A single histidine stands out among the leucines, methionines and charged side chains of this largely helical site. It belongs to the target, an HTH domain-containing protein from Pseudobutyrivibrio, shown here as what may be just one of its domains.

Target: MKKGERLLYEIEYFNSRNRSISATEIGDYFGVAKNTVQDDIDRLKNHGCIFEATDGRNGGYVLKSAPSLERLAVGEEKEQLLKQMIEEAKGEKKELLRQMTEELAIKTLEKDK

Starting design, a 72-residue minibinder: SLENVIFWKRFKDALAEVFGEGLRKRERMAKSGELSKKEFKKIRRLADEILEQAEFLYLQAVFGYRRELERQ

A model of the two together, with the target as the first chain:
């Protein structure tokens, strides 16, 4: 199984079970080492997954939030770069990307309600 | 759904094109001295991270659609 596919199956695995799941359990299920699972979790966090971790070495993770458009460019530097690149663009691709960034801003305001 | 896959494919492709042009511009600025080589490398890393995220969102849409078809 390719690493990218394993990440997607891991999200599904968490979503279908809705409980704390250890790195050991995931490793046993997917046939990979515990260190590989820990790398997977870190990569999932970088993709915008939010996990709640339980204490201890045998603790687990609860997936609190899956990746979404609002996690596309987390952090001030990425947000500014994204805006600059889009503003410099032309044509249909600029308009598509502007609409997506406006939708993201609208969803952020709605969350604060 | 297939509509969701098409949407995210168009989004990631548009972003890759826009970022490609933006990175080529900044590469020229780094060669001319308008931008430091250190700053250009940082910009490239940040852009690559954004593009990787867009690709992942697309793959997530493809995965979801494929799983829907498997349940039919």
């Amino acid at each position: 199984m390719k690493k990218g596919e394993r990440l997607l199956y891991e999200i599904e695995y968490f979503n279908s079970r809705n409980r704390s799941i250890s790195a050991t359990e995931i490793g046993d299920y997917f046939g990979v080492a515990k260190n590989t699972v820990q790398d997977d979790i870190d990569r999932l966090k970088n993709h915008g997954c939010i996990f709640e971790a339980t204490d201890g070495r045998n603790g687990g993770y609860v997936l609190k939030s899956a990746p979404s458009l609002e996690r596309l460019a987390v952090g001030e530097e990425k947000e500014q770069l994204l805006k600059q690149m889009i503003e410099e663009a032309k044509g249909e691709k600029k308009e598509l990307l502007r609409q997506m960034t406006e939708e993201l801003a609208i969803k952020t305001l709605e969350k604060d309600k | 759904s297939l509509e969701n896959v098409i949407f995210w494919k168009r989004f990631k492709d548009a972003l890759a094109e826009v970022f490609g042009e933006g990175l080529r511009k900044r590469e020229r600025m780094a060669k001319s001295g308008e931008l430091s080589k250190k700053e250009f490398k940082k910009i490239r890393r940040l852009a690559d991270e954004i593009l990787e995220q867009a690709e992942f969102l697309y793959l997530q849409a493809v995965f979801g659609y494929r799983r829907e078809l498997e349940r039919q």

All structures and outcomes here come from computation, not experiment. Every mutation is in the binder, and each design is made from and compared with the template, the best design so far.

With phenylalanine in place of Val18, is binding tightened or loosened? Greatly loosened, the prediction says. On the binder's first helix, Val18 rests against the target's Met85, Ala89 and Leu97. The ring keeps these and adds Ile86, but the binder's Leu23 loses the target's Met85. The ring may be too bulky to fit without disturbing its neighbours.

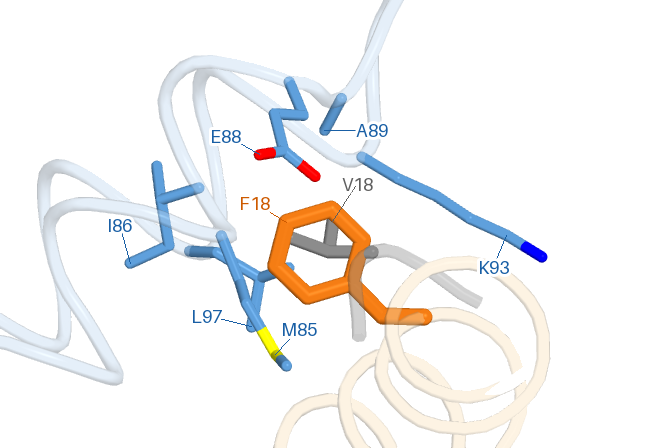
Phenylalanine in place of Val18 near Met85, Ile86, Ala89 and Leu97, with the old side chain gray, the new one orange and target residues blue. The close-ups each come from a single predicted structure, whose polar contacts are dashed; the text counts only contacts that most of the models share.

Are lysine in place of Phe7 and tyrosine in place of Phe11 a help, a hindrance or neither? A predicted hindrance. Lys7 keeps the target's Met100 and forms a salt bridge with its Glu103. Tyr11 hydrogen-bonds to the target's Thr101 but lets go of Leu72. Polar groups may suit this greasy patch poorly, though either mutation could be responsible.

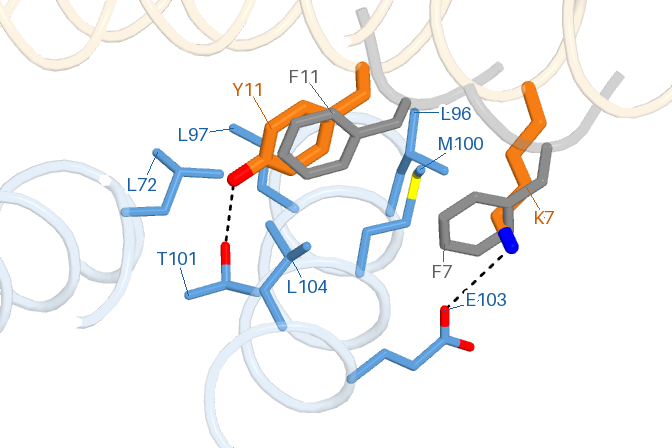
Lysine in place of Phe7 and tyrosine in place of Phe11, near the target's Leu72, Met100, Thr101 and Glu103.

What happens with histidine in place of Ala54 and phenylalanine in place of Leu57? Predicted binding goes down. Both sit on the second helix, near a target loop. Ala54 grazes the target's Leu72, whereas His54 finds no steady partner, and position 57 trades Pro67 and Ser68 for Leu69 and Leu72. Two rings may be more than this loop comfortably accepts.

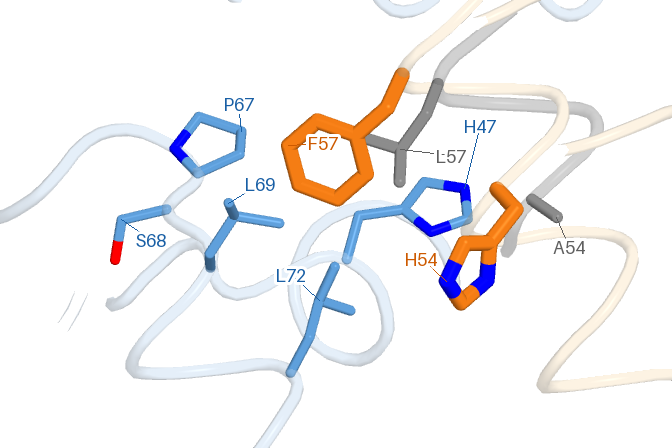
Histidine in place of Ala54 and phenylalanine in place of Leu57, near the target's Pro67, Ser68, Leu69 and Leu72.

Is asparagine in place of Ile50 bad news? No, modelled binding is about the same, and the template stands. Ile50, on the second helix, lies against the target's Ala73 and Lys78. Asparagine loses Ala73 but keeps Lys78 and hydrogen-bonds to its backbone, which may repay the lost hydrophobic contact.

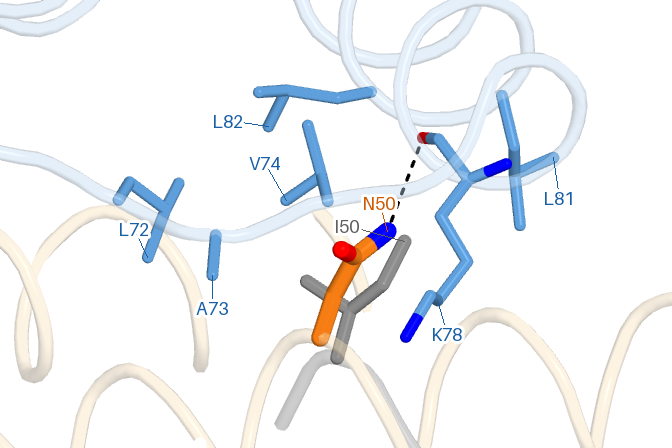
Asparagine in place of Ile50, near the target's Ala73 and Lys78.

Does isoleucine in place of Glu52 tighten or loosen binding? It loosens it, by the look of the model. Glu52 touches the target's histidine, His47, and forms a salt bridge with its Arg43. Isoleucine keeps only the histidine contact, and a greasy side chain may be unwelcome beside these polar residues.

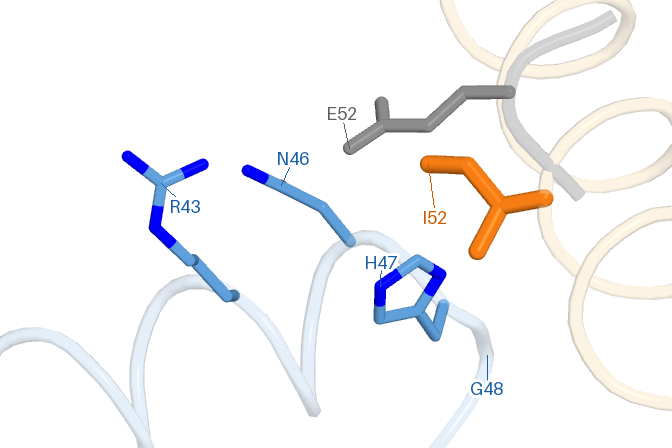
Isoleucine in place of Glu52, near the target's Arg43 and His47.

What is the verdict on arginine in place of Glu17 with proline in place of Ile50? A large predicted hindrance. Arg17 replaces a salt bridge to the target's Lys93 with a meeting of like charges. Pro50 keeps the target's Lys78 and trades Ala73 for Val74, but proline lacks the backbone hydrogen that a helix needs. Either could account for the loss.

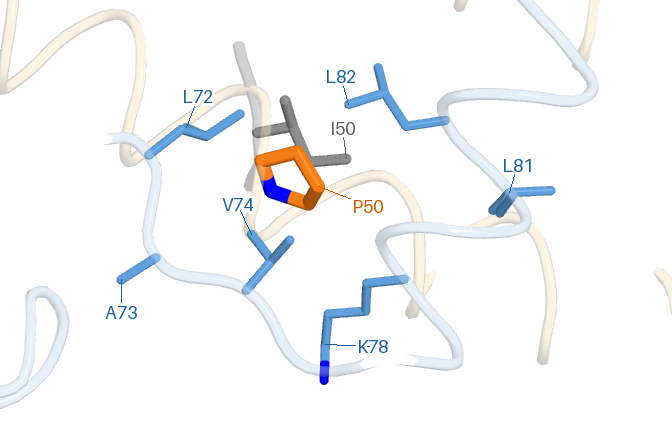
Proline in place of Ile50, near the target's Ala73, Val74 and Lys78.

What happens to binding with aspartate in place of Glu52? It is expected to stay put, and the template is unchanged. The shorter acid loses the salt bridge to the target's Arg43 and only brushes His47. That bridge therefore seems dispensable, and isoleucine's cost more plausibly comes from giving up polarity or negative charge.

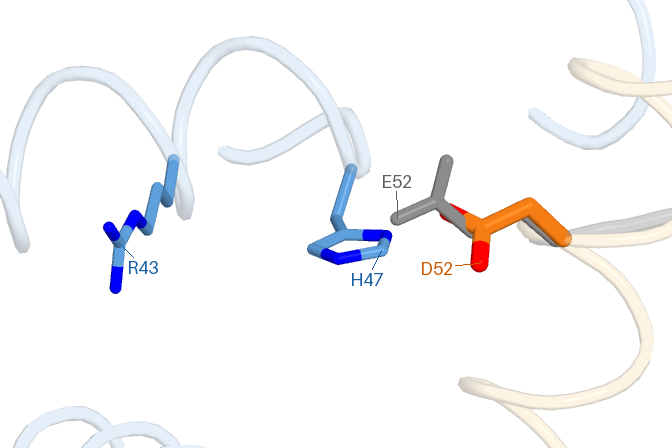
Aspartate in place of Glu52, near the target's Arg43 and His47.

Does phenylalanine in place of Ile50 spell trouble? No, the prediction is neutral, and isoleucine stays. The ring keeps the target's Lys78 and exchanges Ala73 for Leu72, Val74 and Leu82. Meanwhile the binder's Leu15 and Ile43 lose the target's Leu97 and Leu81, respectively, so gains and losses may cancel.

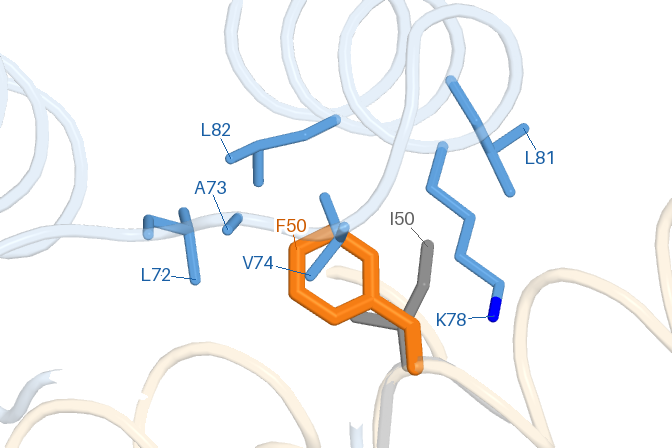
Phenylalanine in place of Ile50, near the target's Leu72, Val74, Lys78 and Leu82.

With methionine in place of Leu57 and asparagine in place of Leu59, is binding tightened or loosened? Tightened, in the model, and this design becomes the template. Met57 keeps the target's Pro67 and trades Ser68 for Leu69, while position 59 hardly reaches the target's Leu8 before or after. The binder's Trp8 gains a hydrogen bond to the backbone of Leu69 and a contact with the target's Arg71. Flexible methionine may help the loop settle, but neither mutation is tested alone.

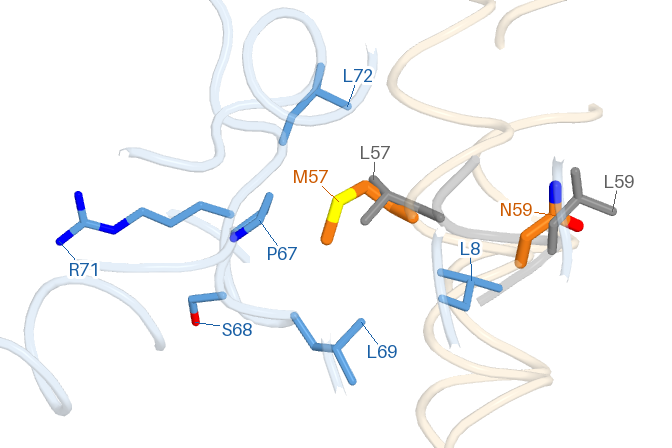
Methionine in place of Leu57 and asparagine in place of Leu59, near the target's Leu8, Pro67, Ser68 and Leu69.

Is lysine in place of Arg67 a help, a hindrance or neither? A hindrance, as computed. Near the end of the second helix, both side chains form a salt bridge with the target's Glu12, so the contacts do not explain the difference. Arginine's broad guanidinium group may grip the carboxylate better.

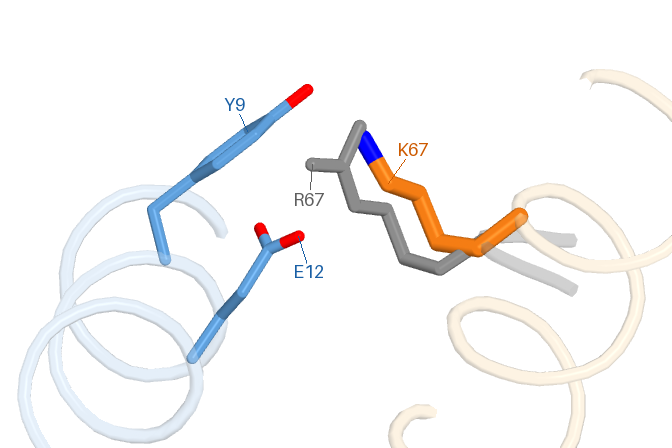
Lysine in place of Arg67, near the target's Tyr9 and Glu12.

What happens with tyrosine in place of Phe63 and glycine in place of Arg67? Predicted binding falls sharply. Tyr63 keeps the target's Leu8, Tyr9 and Glu12 and adds a hydrogen bond to Glu12. Glycine gives up the salt bridge and tends to weaken helices. It is the likelier cause, given the lysine result, although tyrosine may contribute.

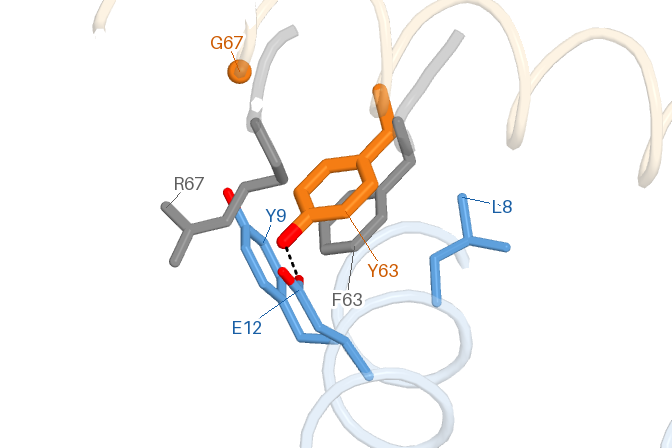
Tyrosine in place of Phe63 and glycine in place of Arg67, near the target's Leu8, Tyr9 and Glu12.

Are valine in place of Ala14 and glutamine in place of Arg67 bad news? Yes, predicted binding suffers. On the first helix, Val14 adds the target's Lys93 and Leu96 to alanine's contact with Leu97. Gln67 offers the target's Glu12 a neutral hydrogen bond instead of a salt bridge. The result fits a preference for arginine, but valine's own effect is unknown.

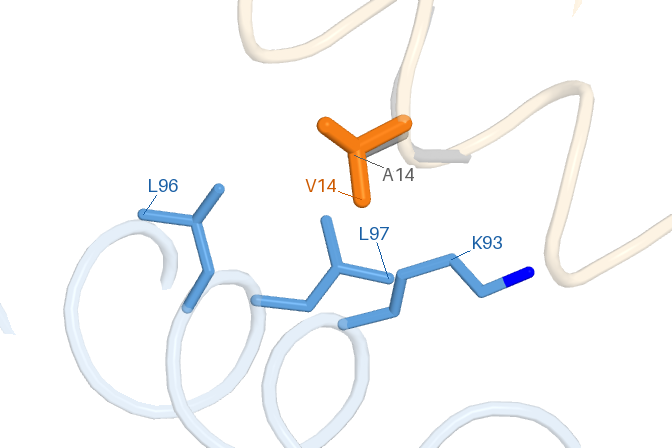
Valine in place of Ala14, near the target's Lys93, Leu96 and Leu97.

With alanine in place of Gln53, is binding tightened or loosened? Loosened, the model suggests. From the middle of the second helix, Gln53 hydrogen-bonds to the target's His47 side chain and to the backbones of His47 and Leu72, and also touches Val74. Alanine makes none of these bonds and scarcely reaches those residues, which probably explains the loss.

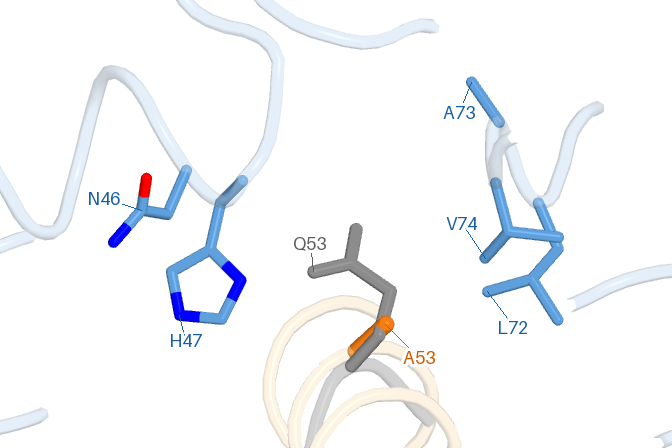
Alanine in place of Gln53, near the target's His47, Leu72 and Val74.

What is the verdict on arginine in place of Lys25 with alanine in place of Ile50? A severe hindrance, by prediction. Arg25 preserves the salt bridge to the target's Glu88. Ile50 lies against the target's Lys78 and Leu81 in this template, and alanine loses both. Unlike asparagine or phenylalanine, it offers little in return, which makes it the likelier cause, though the pair is not separated.

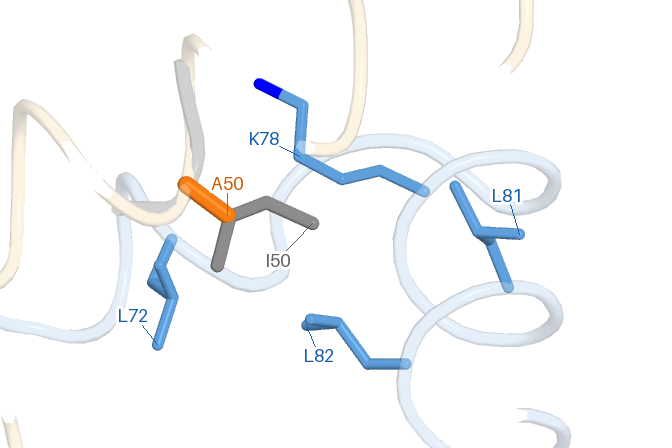
Alanine in place of Ile50, near the target's Leu72, Lys78, Leu81 and Leu82.

What happens to binding with alanine in place of Leu23? It is predicted to hold steady, and leucine stays. The contact with the target's Met85 nearly vanishes, but the binder's Val18, Phe19 and Arg26 also cover that methionine, perhaps making Leu23 redundant.

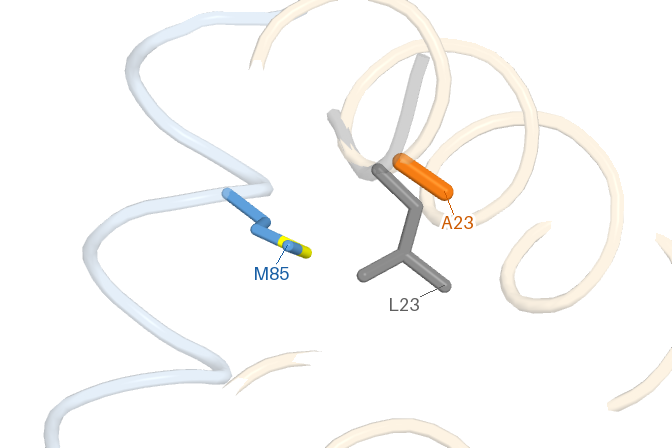
Alanine in place of Leu23, near the target's Met85.

Do glutamate in place of Leu15 and aspartate in place of Glu49 spell trouble? No, computed binding hardly moves, and the template stands. Glu15 keeps the target's Leu97 and adds Leu82, while Asp49 retains the salt bridge to its Lys78. A charge beside leucines is often costly, but glutamate's methylene groups may supply enough hydrophobic contact.

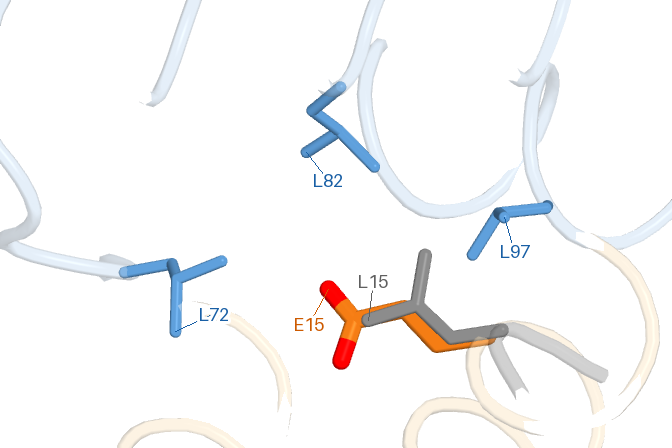
Glutamate in place of Leu15, near the target's Leu72, Leu82 and Leu97.

With tryptophan in place of Arg26 and leucine in place of Phe56, is binding tightened or loosened? Much loosened, in the model. Trp26 gives up the target's Met85 and the salt bridge to Glu88, touching Gln84 instead. Leu56 keeps the target's His47 and gains Leu7, but loses Leu8 and Leu44. The binder's Trp8 also lets go of the target's Leu69. Either mutation could drive the loss.

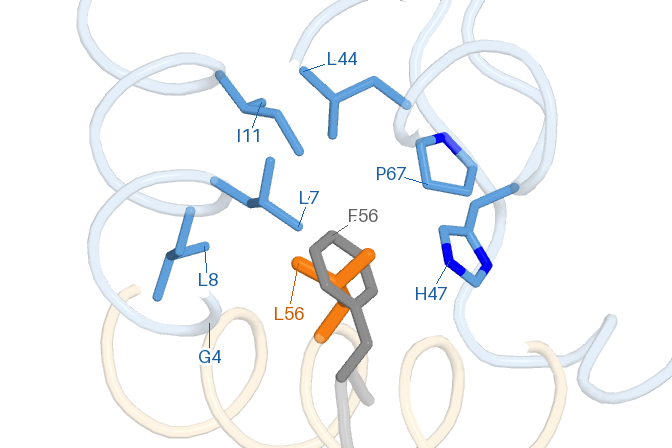
Leucine in place of Phe56, near the target's Leu7, Leu8, Leu44 and His47.

Is valine in place of Ala54 a help, a hindrance or neither? A predicted help, and this design becomes the template. Alanine only skims the target's Leu72, whereas valine sits firmly against it, although the binder's Gln53 loses its hydrogen bond to that residue's backbone. A small branched side chain seems to fill a gap where histidine, in its paired design, finds no hold.

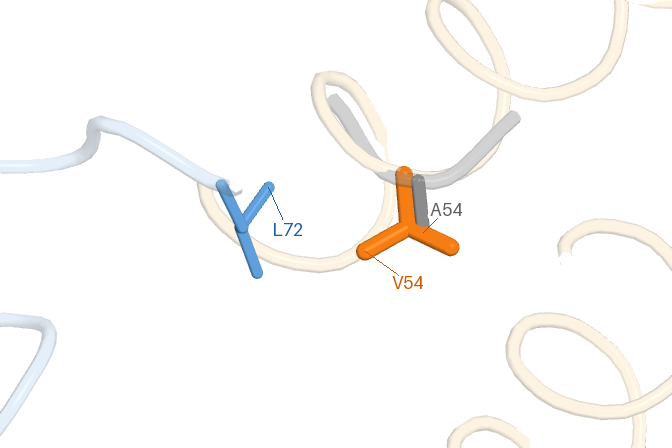
Valine in place of Ala54, near the target's Leu72.

The best design overall carries Val54, Met57 and Asn59. It is predicted to bind far better than the start, and its interface is modelled with confidence.

Final design: SLENVIFWKRFKDALAEVFGEGLRKRERMAKSGELSKKEFKKIRRLADEILEQVEFMYNQAVFGYRRELERQ

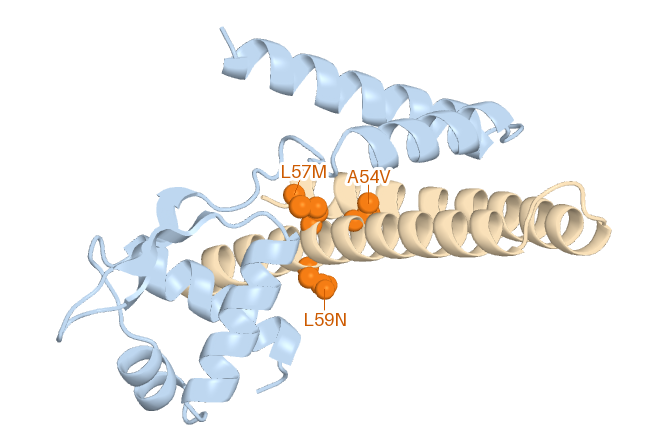
The whole final complex, with the target pale blue, the binder pale orange and the side chains that differ from the start as orange spheres.

The predictions favor close hydrophobic cover of the target's loop from Pro67 to Leu72, supplied by the binder's Trp8, Val54 and Met57, with Gln53 hydrogen-bonding to the target's His47. On the first helix they favor a compact Val18 against the target's Met85, Ala89 and Leu97, and at the far end of the second, Arg67 against the target's Glu12. Paired mutations suggest, less firmly, keeping the binder's phenylalanines at 7, 11, 56 and 63, along with Glu17 and Arg26 opposite the target's Lys93 and Glu88.

Binder position 52 seems to want an acid of either length. Position 50 accepts isoleucine, phenylalanine or asparagine, and positions 15, 23 and 49 show some latitude. The predictions argue against a bulky ring at 18, a greasy residue at 52, alanine at 53 and replacing the arginine at 67, and more tentatively against proline or alanine at 50 and rings at 54 and 57 together. Extra contacts alone do not reliably improve predicted binding, so each side chain should suit the space and polarity around it.